Substitutions in a minibinder against a bacterial cytoplasmic protein

The target is a bacterial cytoplasmic protein, possibly a single domain of it.

Target sequence: MNNPDLAKISDLKVDQKNLYREEVITDMKFATIRQLIPVLPDGQRDDRRNILFFGHTQIVTPGGALPLQFEIDAKSLKQAMDLFPEAVKKAFEELVEEMKEAQRRSESRIVVPGTPPGGKIVMP

Starting binder, 65 residues: SSREVRIRNLREVMRWVRRSMRMVERGEIPEEHYGFFGATTAEGALRFLRDLYEILERKLREALQ

Predicted structure:
Amino acid sequence: MNNPDLAKISDLKVDQKNLYREEVITDMKFATIRQLIPVLPDGQRDDRRNILFFGHTQIVTPGGALPLQFEIDAKSLKQAMDLFPEAVKKAFEELVEEMKEAQRRSESRIVVPGTPPGGKIVMP
Amino acid sequence: SSREVRIRNLREVMRWVRRSMRMVERGEIPEEHYGFFGATTAEGALRFLRDLYEILERKLREALQ
Repeated sequence: MNNPDLAKISDLKVDQKNLYREEVITDMKFATIRQLIPVLPDGQRDDRRNILFFGHTQIVTPGGALPLQFEIDAKSLKQAMDLFPEAVKKAFEELVEEMKEAQRRSESRIVVPGTPPGGKIVMP
Repeated sequence: SSREVRIRNLREVMRWVRRSMRMVERGEIPEEHYGFFGATTAEGALRFLRDLYEILERKLREALQ
């Protein structure tokens, strides 16, 4: 259910100290970059805050498309594009490390025949 | 922020894990691809995916604190 209390919706207030103009740039292939340009309430650029860059891509897996989102530590759109492949690799390597931990948990478990350790282990 | 992007990424990866589990249960993933899940059987793949989900769930809880 995504139908919140309407009275609480009317109490929502835009955080005017955290405004960004968001631009979405895509190569229509694998890369999507969100460029967040900080702005003041009147829409003028807020020079005191840094431009933020976030990347999005999808990885083809046997389980379907795996979306990945990550921050790109860049100061310009050109730099964000140059860093994009490395940022994807880093984000994917972090997931791979979690997958390795899951595999280590499964492999390190000592199983006594006839004891169901939360799975189907059948005595021969 | 970086925290918010990490939370969103964790939620999306966890959704992918659940979908992968359903696909394995329905026989929709060929056995030659179980190596992606560190396994050789459907049961092994499901065990791996379940363990991975638990790891991601813990990381999500920590990020939400």

All structures and effects on binding here are computed, and none has been tested by experiment.

Trial 1 is Ser2Ala, after which the binder is predicted to hold the target about as tightly as the incumbent, for now the starting design. Ser2, at the start of the binder's first helix, hydrogen bonds to target Glu71, whereas alanine only grazes Glu71 and Phe54. That bond seems to be worth little. The incumbent stays.

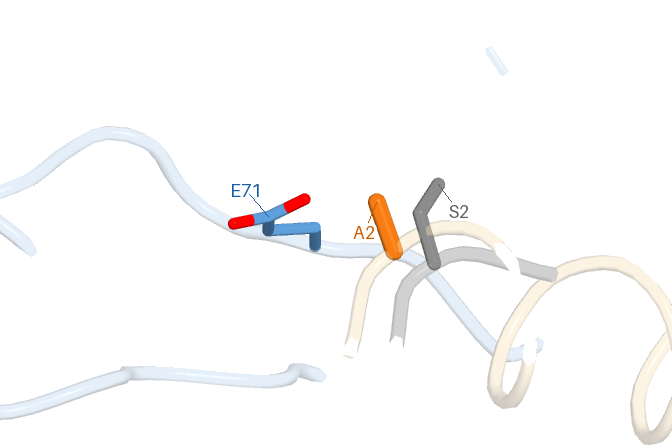
Ser2Ala beside target Glu71, with the old side chain gray, the new one orange and target residues blue. Throughout, dashed lines are the polar contacts of just the one model drawn; the description keeps to bonds found in a majority of the models.

Trial 2, Arg47Ala, comes out as a neutral change in the prediction and is not kept. Arg47, in the binder's third helix, hydrogen bonds to target Ser106 but also sits near the like charge of target Arg109. Alanine hardly reaches either, and binder Asp51 gains a salt bridge to Arg109. The losses and gains may simply cancel.

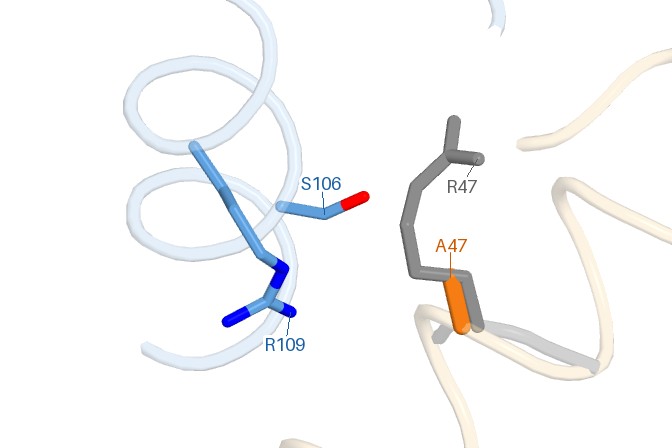
Arg47Ala with target Ser106 and Arg109.

In trial 3, with Ser20Thr, modeled binding remains comparable and the incumbent stands. The extra methyl group turns a glancing contact between the first helix and target Gly63 into real packing, while binder Phe37 loses touch with target Pro62. There appears to be room for a small addition here, but no reward.

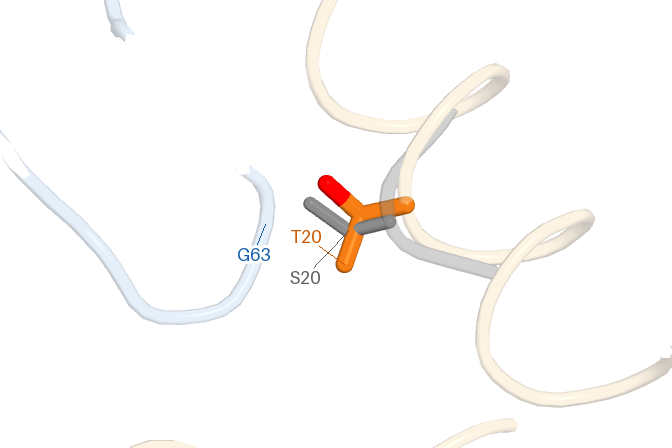
Ser20Thr next to target Gly63.

Trial 4 makes Ser1His, and the binder is expected to bind about as well as before. The terminal serine only brushes target Phe54. Histidine lies against target Tyr20, Leu52 and Phe54 and hydrogen bonds to Tyr20, while the contact from binder Phe37 to target Pro62 again drops out. Perhaps a chain end is too mobile to profit from new contacts. It is not adopted.

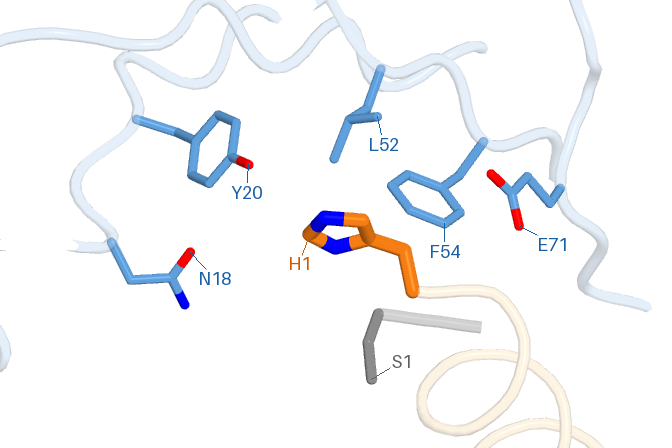
Ser1His with target Asn18, Tyr20, Leu52, Phe54 and Glu71.

Trial 5 combines Glu12Thr, Ser20Leu and Met23Thr, and the predicted result is a large setback, so all three are dropped. In the incumbent's first helix, Glu12 rests on target Pro67 and hydrogen bonds to Gln69, while Ser20 and Met23 face target Gly63. The variant cannot be placed on the target reliably, leaving no new contacts to read. Leucine might crowd the target loop, and threonine favors helices less than the residues it replaces, but the blame cannot be assigned.

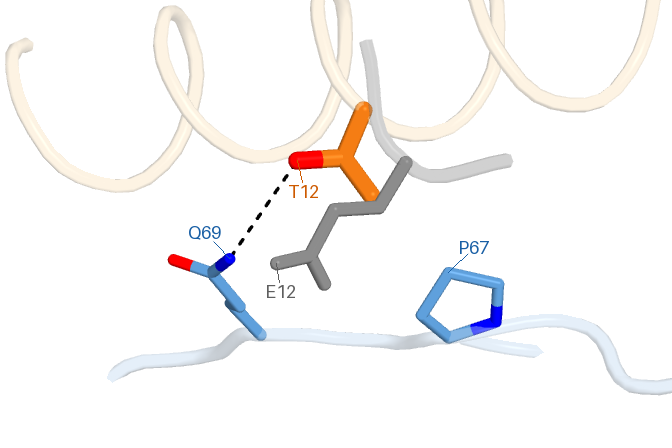
Glu12Thr with target Pro67 and Gln69.

In trial 6, with Phe36Ile, computed binding deteriorates sharply and the incumbent stays. Phe36, in the binder's second helix, spans target Thr61 and Pro62 in a loop and Met99 in a helix. Isoleucine keeps the loop contacts but misses Met99, and binder Phe37 comes off Pro62. Gains elsewhere, including a salt bridge from binder Asp51 to target Arg109, do not compensate. Being hydrophobic is apparently not enough here without the ring's reach and shape.

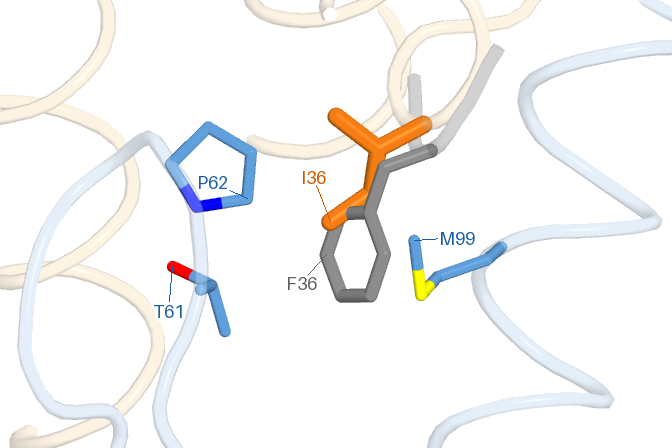
Phe36Ile with target Thr61, Pro62 and Met99.

Trial 7 pairs Arg19Glu with Ile55Lys, after which the binder is predicted to bind far less tightly. Arg19, in the first helix, hydrogen bonds to the backbone of target Gly63 and Ala65, whereas glutamate finds no lasting partner. Ile55, in the third helix, lies across target Glu98, Glu101, Ala102 and Arg105. Lysine forms salt bridges with both glutamates but gives up Ala102 and Arg105, and binder Asp51 also leaves Ala102. The new ion pairs probably cannot repay the lost packing and backbone bonds, though either substitution could be responsible. Neither is kept.

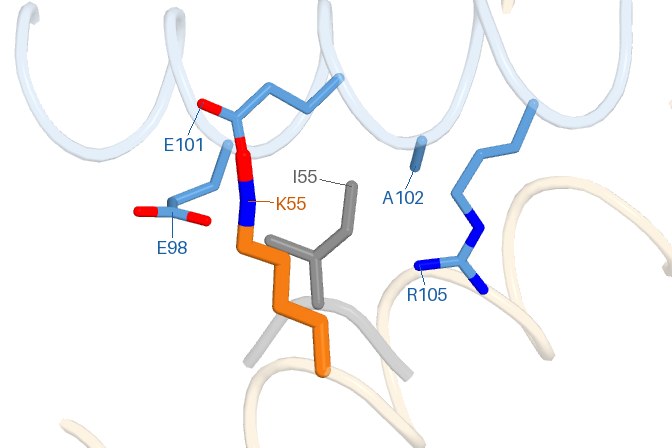
Ile55Lys with target Glu98, Glu101, Ala102 and Arg105.

Trial 8, Phe36Tyr, is a large predicted setback and is discarded. Phenylalanine nestles against target Thr61, Pro62 and Met99, but tyrosine yields no trustworthy model of the complex. The only difference is a hydroxyl, so I infer a snug site with no space or bonding partner for it. Together with the isoleucine result, this suggests a close match to phenylalanine's shape.

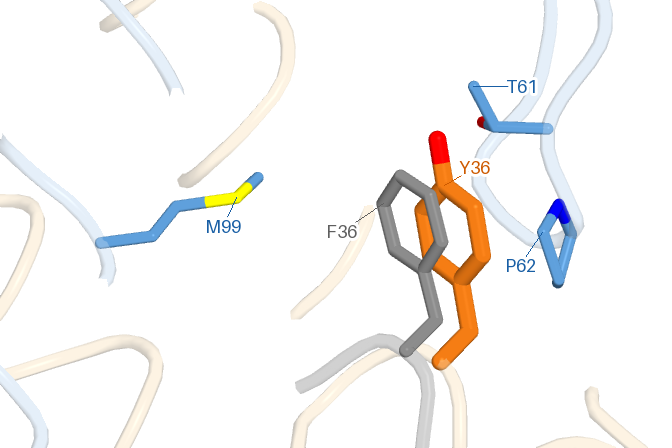
Phe36Tyr with target Thr61, Pro62 and Met99.

In trial 9, with Glu12Asp and His33Asp, modeled binding improves, and this becomes the incumbent. The shorter Asp12 still touches target Pro67 and hydrogen bonds to Gln69. Asp33, in the second helix, meets target Pro62 as histidine did, and binder Asp51 picks up packing against target Arg105. Such similar contacts do not really explain the gain, and neither substitution can take sole credit.

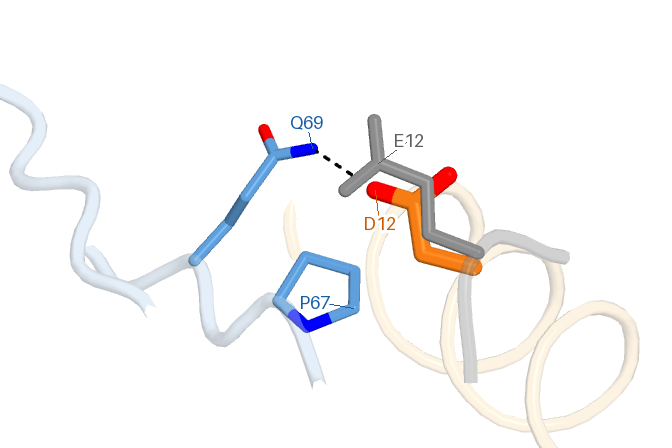
Glu12Asp with target Pro67 and Gln69.

Trial 10 makes Phe48Met, and the binder is expected to bind more tightly, so methionine is carried forward. Phe48, in the third helix, sits against target Met99, Ala102 and Gln103, and methionine retains the first two. Binder Asn9 and Val13 gain packing with target Gln69 and Leu95 respectively, while binder Asp51 loses target Arg105 and Ser106, and binder Leu52 loses target Ala102. A slimmer, flexible side chain plausibly lets the binder settle differently, bringing its first helix closer.

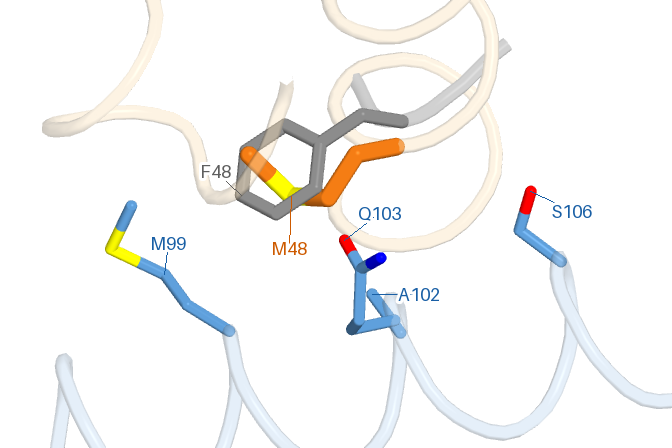
Phe48Met with target Met99, Ala102, Gln103 and Ser106.

Trial 11, Ser20Phe, amounts to a large setback in the model and is not kept. Where serine only skims target Gly63, the ring presses on Pro62 and Gly63, and binder Ile29 and Phe37 both lose Pro62. Since threonine is tolerated, the likely problem is bulk wedging the loop away from its other partners. That would fit the leucine in trial 5 too.

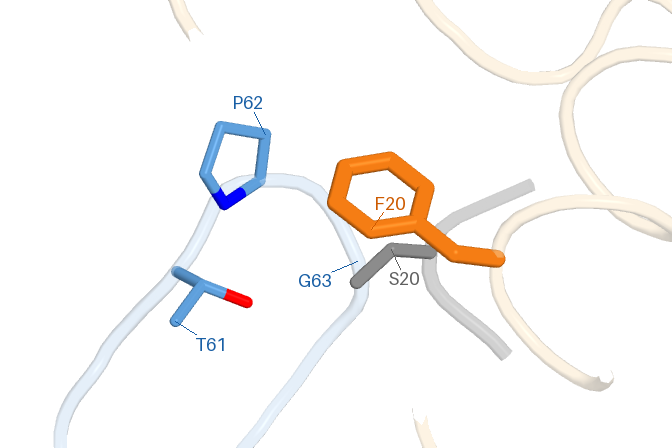
Ser20Phe with target Thr61, Pro62 and Gly63.

In trial 12, with Ser2Ala, Arg19Lys and Asp51Ala, predicted binding improves and all three enter the incumbent. Ala2 gives up the bond to target Glu71, as in trial 1. Arg19 by now only skirts target Gly63, Gly64 and Ala65, and lysine does the same. Ala51 keeps the contact with target Ala102, while binder Phe36 gains packing and a backbone hydrogen bond with target Gly118. Removing a carboxylate beside nonpolar Ala102 may help, but no trial isolates that effect.

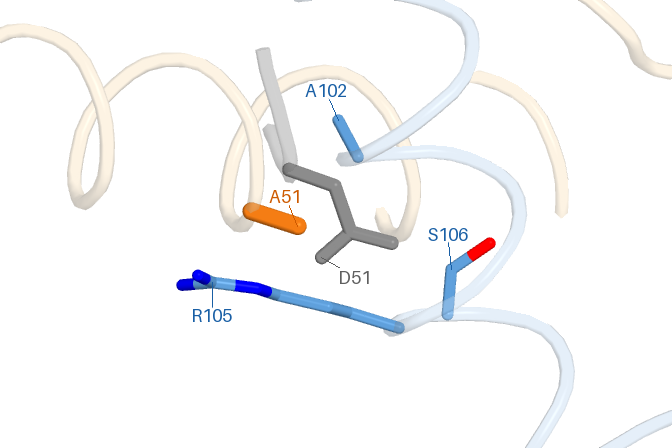
Asp51Ala with target Ala102, Arg105 and Ser106.

Trial 13 brings Ala2Met, Lys19Gln and Ile29Val, after which the binder is predicted to bind about as tightly as the incumbent, which stays. Met2 reaches target Glu71, and Gln19 hydrogen bonds to the backbone of target Gly63, where their predecessors made only faint contact. The shorter Val29, in a binder loop, nearly loses the contact isoleucine has with target Pro62. These effects may offset each other, or all be small.

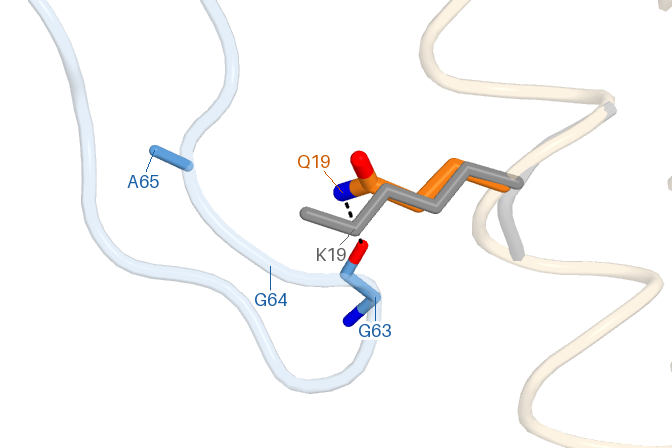
Lys19Gln with target Gly63, Gly64 and Ala65.

Trial 14, combining Ser1Met, Gly38Asp and Arg58Lys, is computed to be a neutral change and is not adopted. Met1 spreads over target Tyr20, Leu36, Leu52 and Phe54, far beyond serine's reach. Asp38, in a loop, trades glycine's backbone hydrogen bond to target Gln103 for packing. Lys58 makes no stable contact, ending arginine's close approach to the like charge of target Arg105, and binder Phe36 loses target Gly118. As in trial 4, added terminal contact brings no net gain.

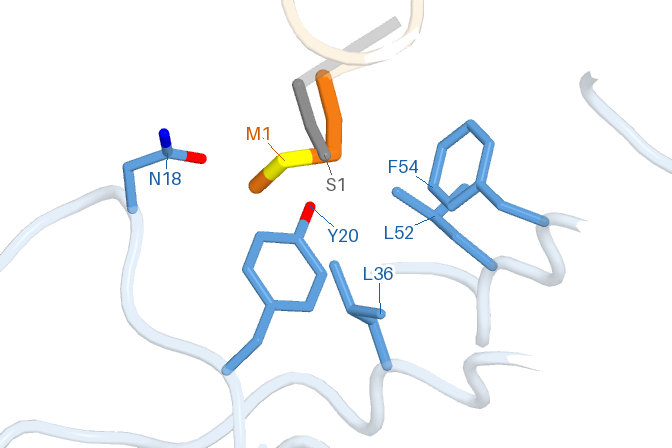
Ser1Met with target Asn18, Tyr20, Leu36, Leu52 and Phe54.

In trial 15, with Phe36Met, Arg47His and Lys59Arg, expected binding deteriorates sharply and the incumbent stands. Binder Phe36 now contacts target Thr61, Pro62, Phe92, Met99, Gly118 and Gly119, of which methionine keeps only Thr61 and Pro62. Binder Phe37 also loses Pro62, and binder Met48 loses Met99. His47 is as marginal as the arginine was, and Arg59 keeps the salt bridge to target Glu98 without lysine's packing. Trials 6 and 8 make Phe36Met the likeliest cause, although it is not tested alone.

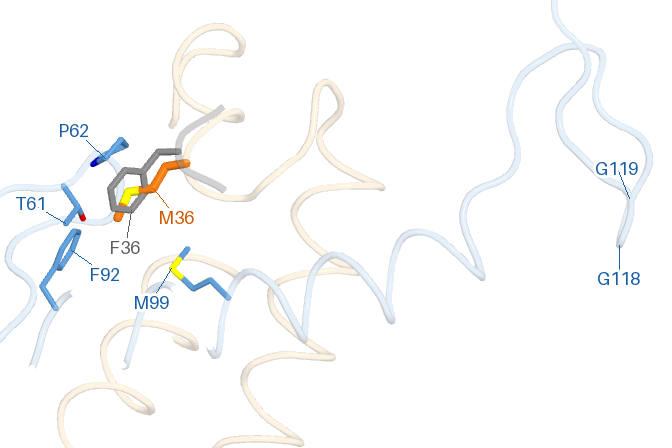
Phe36Met with target Thr61, Pro62, Phe92, Met99, Gly118 and Gly119.

Trial 16 pairs Trp16Phe with Ile55Glu, after which the binder is predicted to bind far less tightly, and neither is kept. Trp16, in the first helix, lies against target Thr61 and Leu66 and hydrogen bonds to Thr61. Phenylalanine adds contact with Gly63 and Ala65 but has no NH for that bond. Glu55 forms a salt bridge with target Arg105, yet sits near the like charge of Glu101 and loses Ala102. Binder Phe36 also loses target Met99 and Gly118. Either substitution could be costly, though a charge at binder position 55 again accompanies a loss.

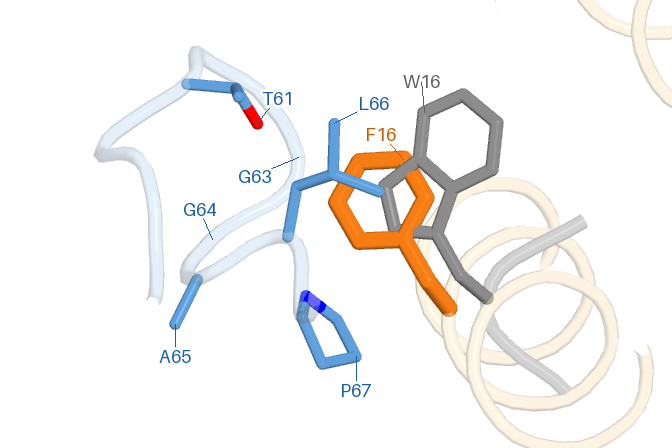
Trp16Phe with target Thr61, Gly63, Gly64, Ala65, Leu66 and Pro67.

The best design is the incumbent from trial 12, carrying Ser2Ala, Glu12Asp, Arg19Lys, His33Asp, Phe48Met and Asp51Ala. It is predicted to bind far better than the start, with a confidently modeled interface.

Final binder: SAREVRIRNLRDVMRWVRKSMRMVERGEIPEEDYGFFGATTAEGALRMLRALYEILERKLREALQ

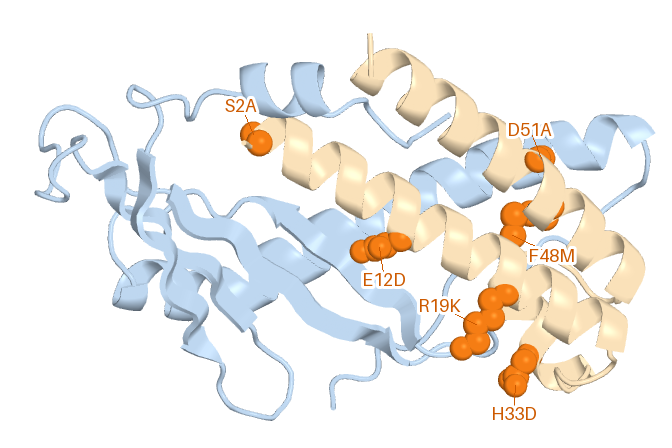
The whole final complex, with the target pale blue, the binder pale orange and side chains that differ from the start as orange spheres.

For this target, the predictions favor phenylalanine at binder position 36, bridging the target's Thr61 and Pro62 loop and the helix bearing Phe92 and Met99. Against that helix they favor a flexible methionine at binder position 48 and, on evidence from combined substitutions, a small alanine at 51 and a nonpolar isoleucine at 55. The binder's first helix follows the target from Thr61 to Phe70, with Val5 and Val13 supplying nonpolar contact, Asn9 and Asp12 hydrogen bonding to target Gln69, and Trp16 to target Thr61. Binder position 20 does best with a small residue, while positions 1, 2 and 47 look permissive. The models argue against replacing binder Phe36, even conservatively, and against crowding the target's Pro62 loop. More tentatively, they also discourage trading the packing at binder position 55 for salt bridges.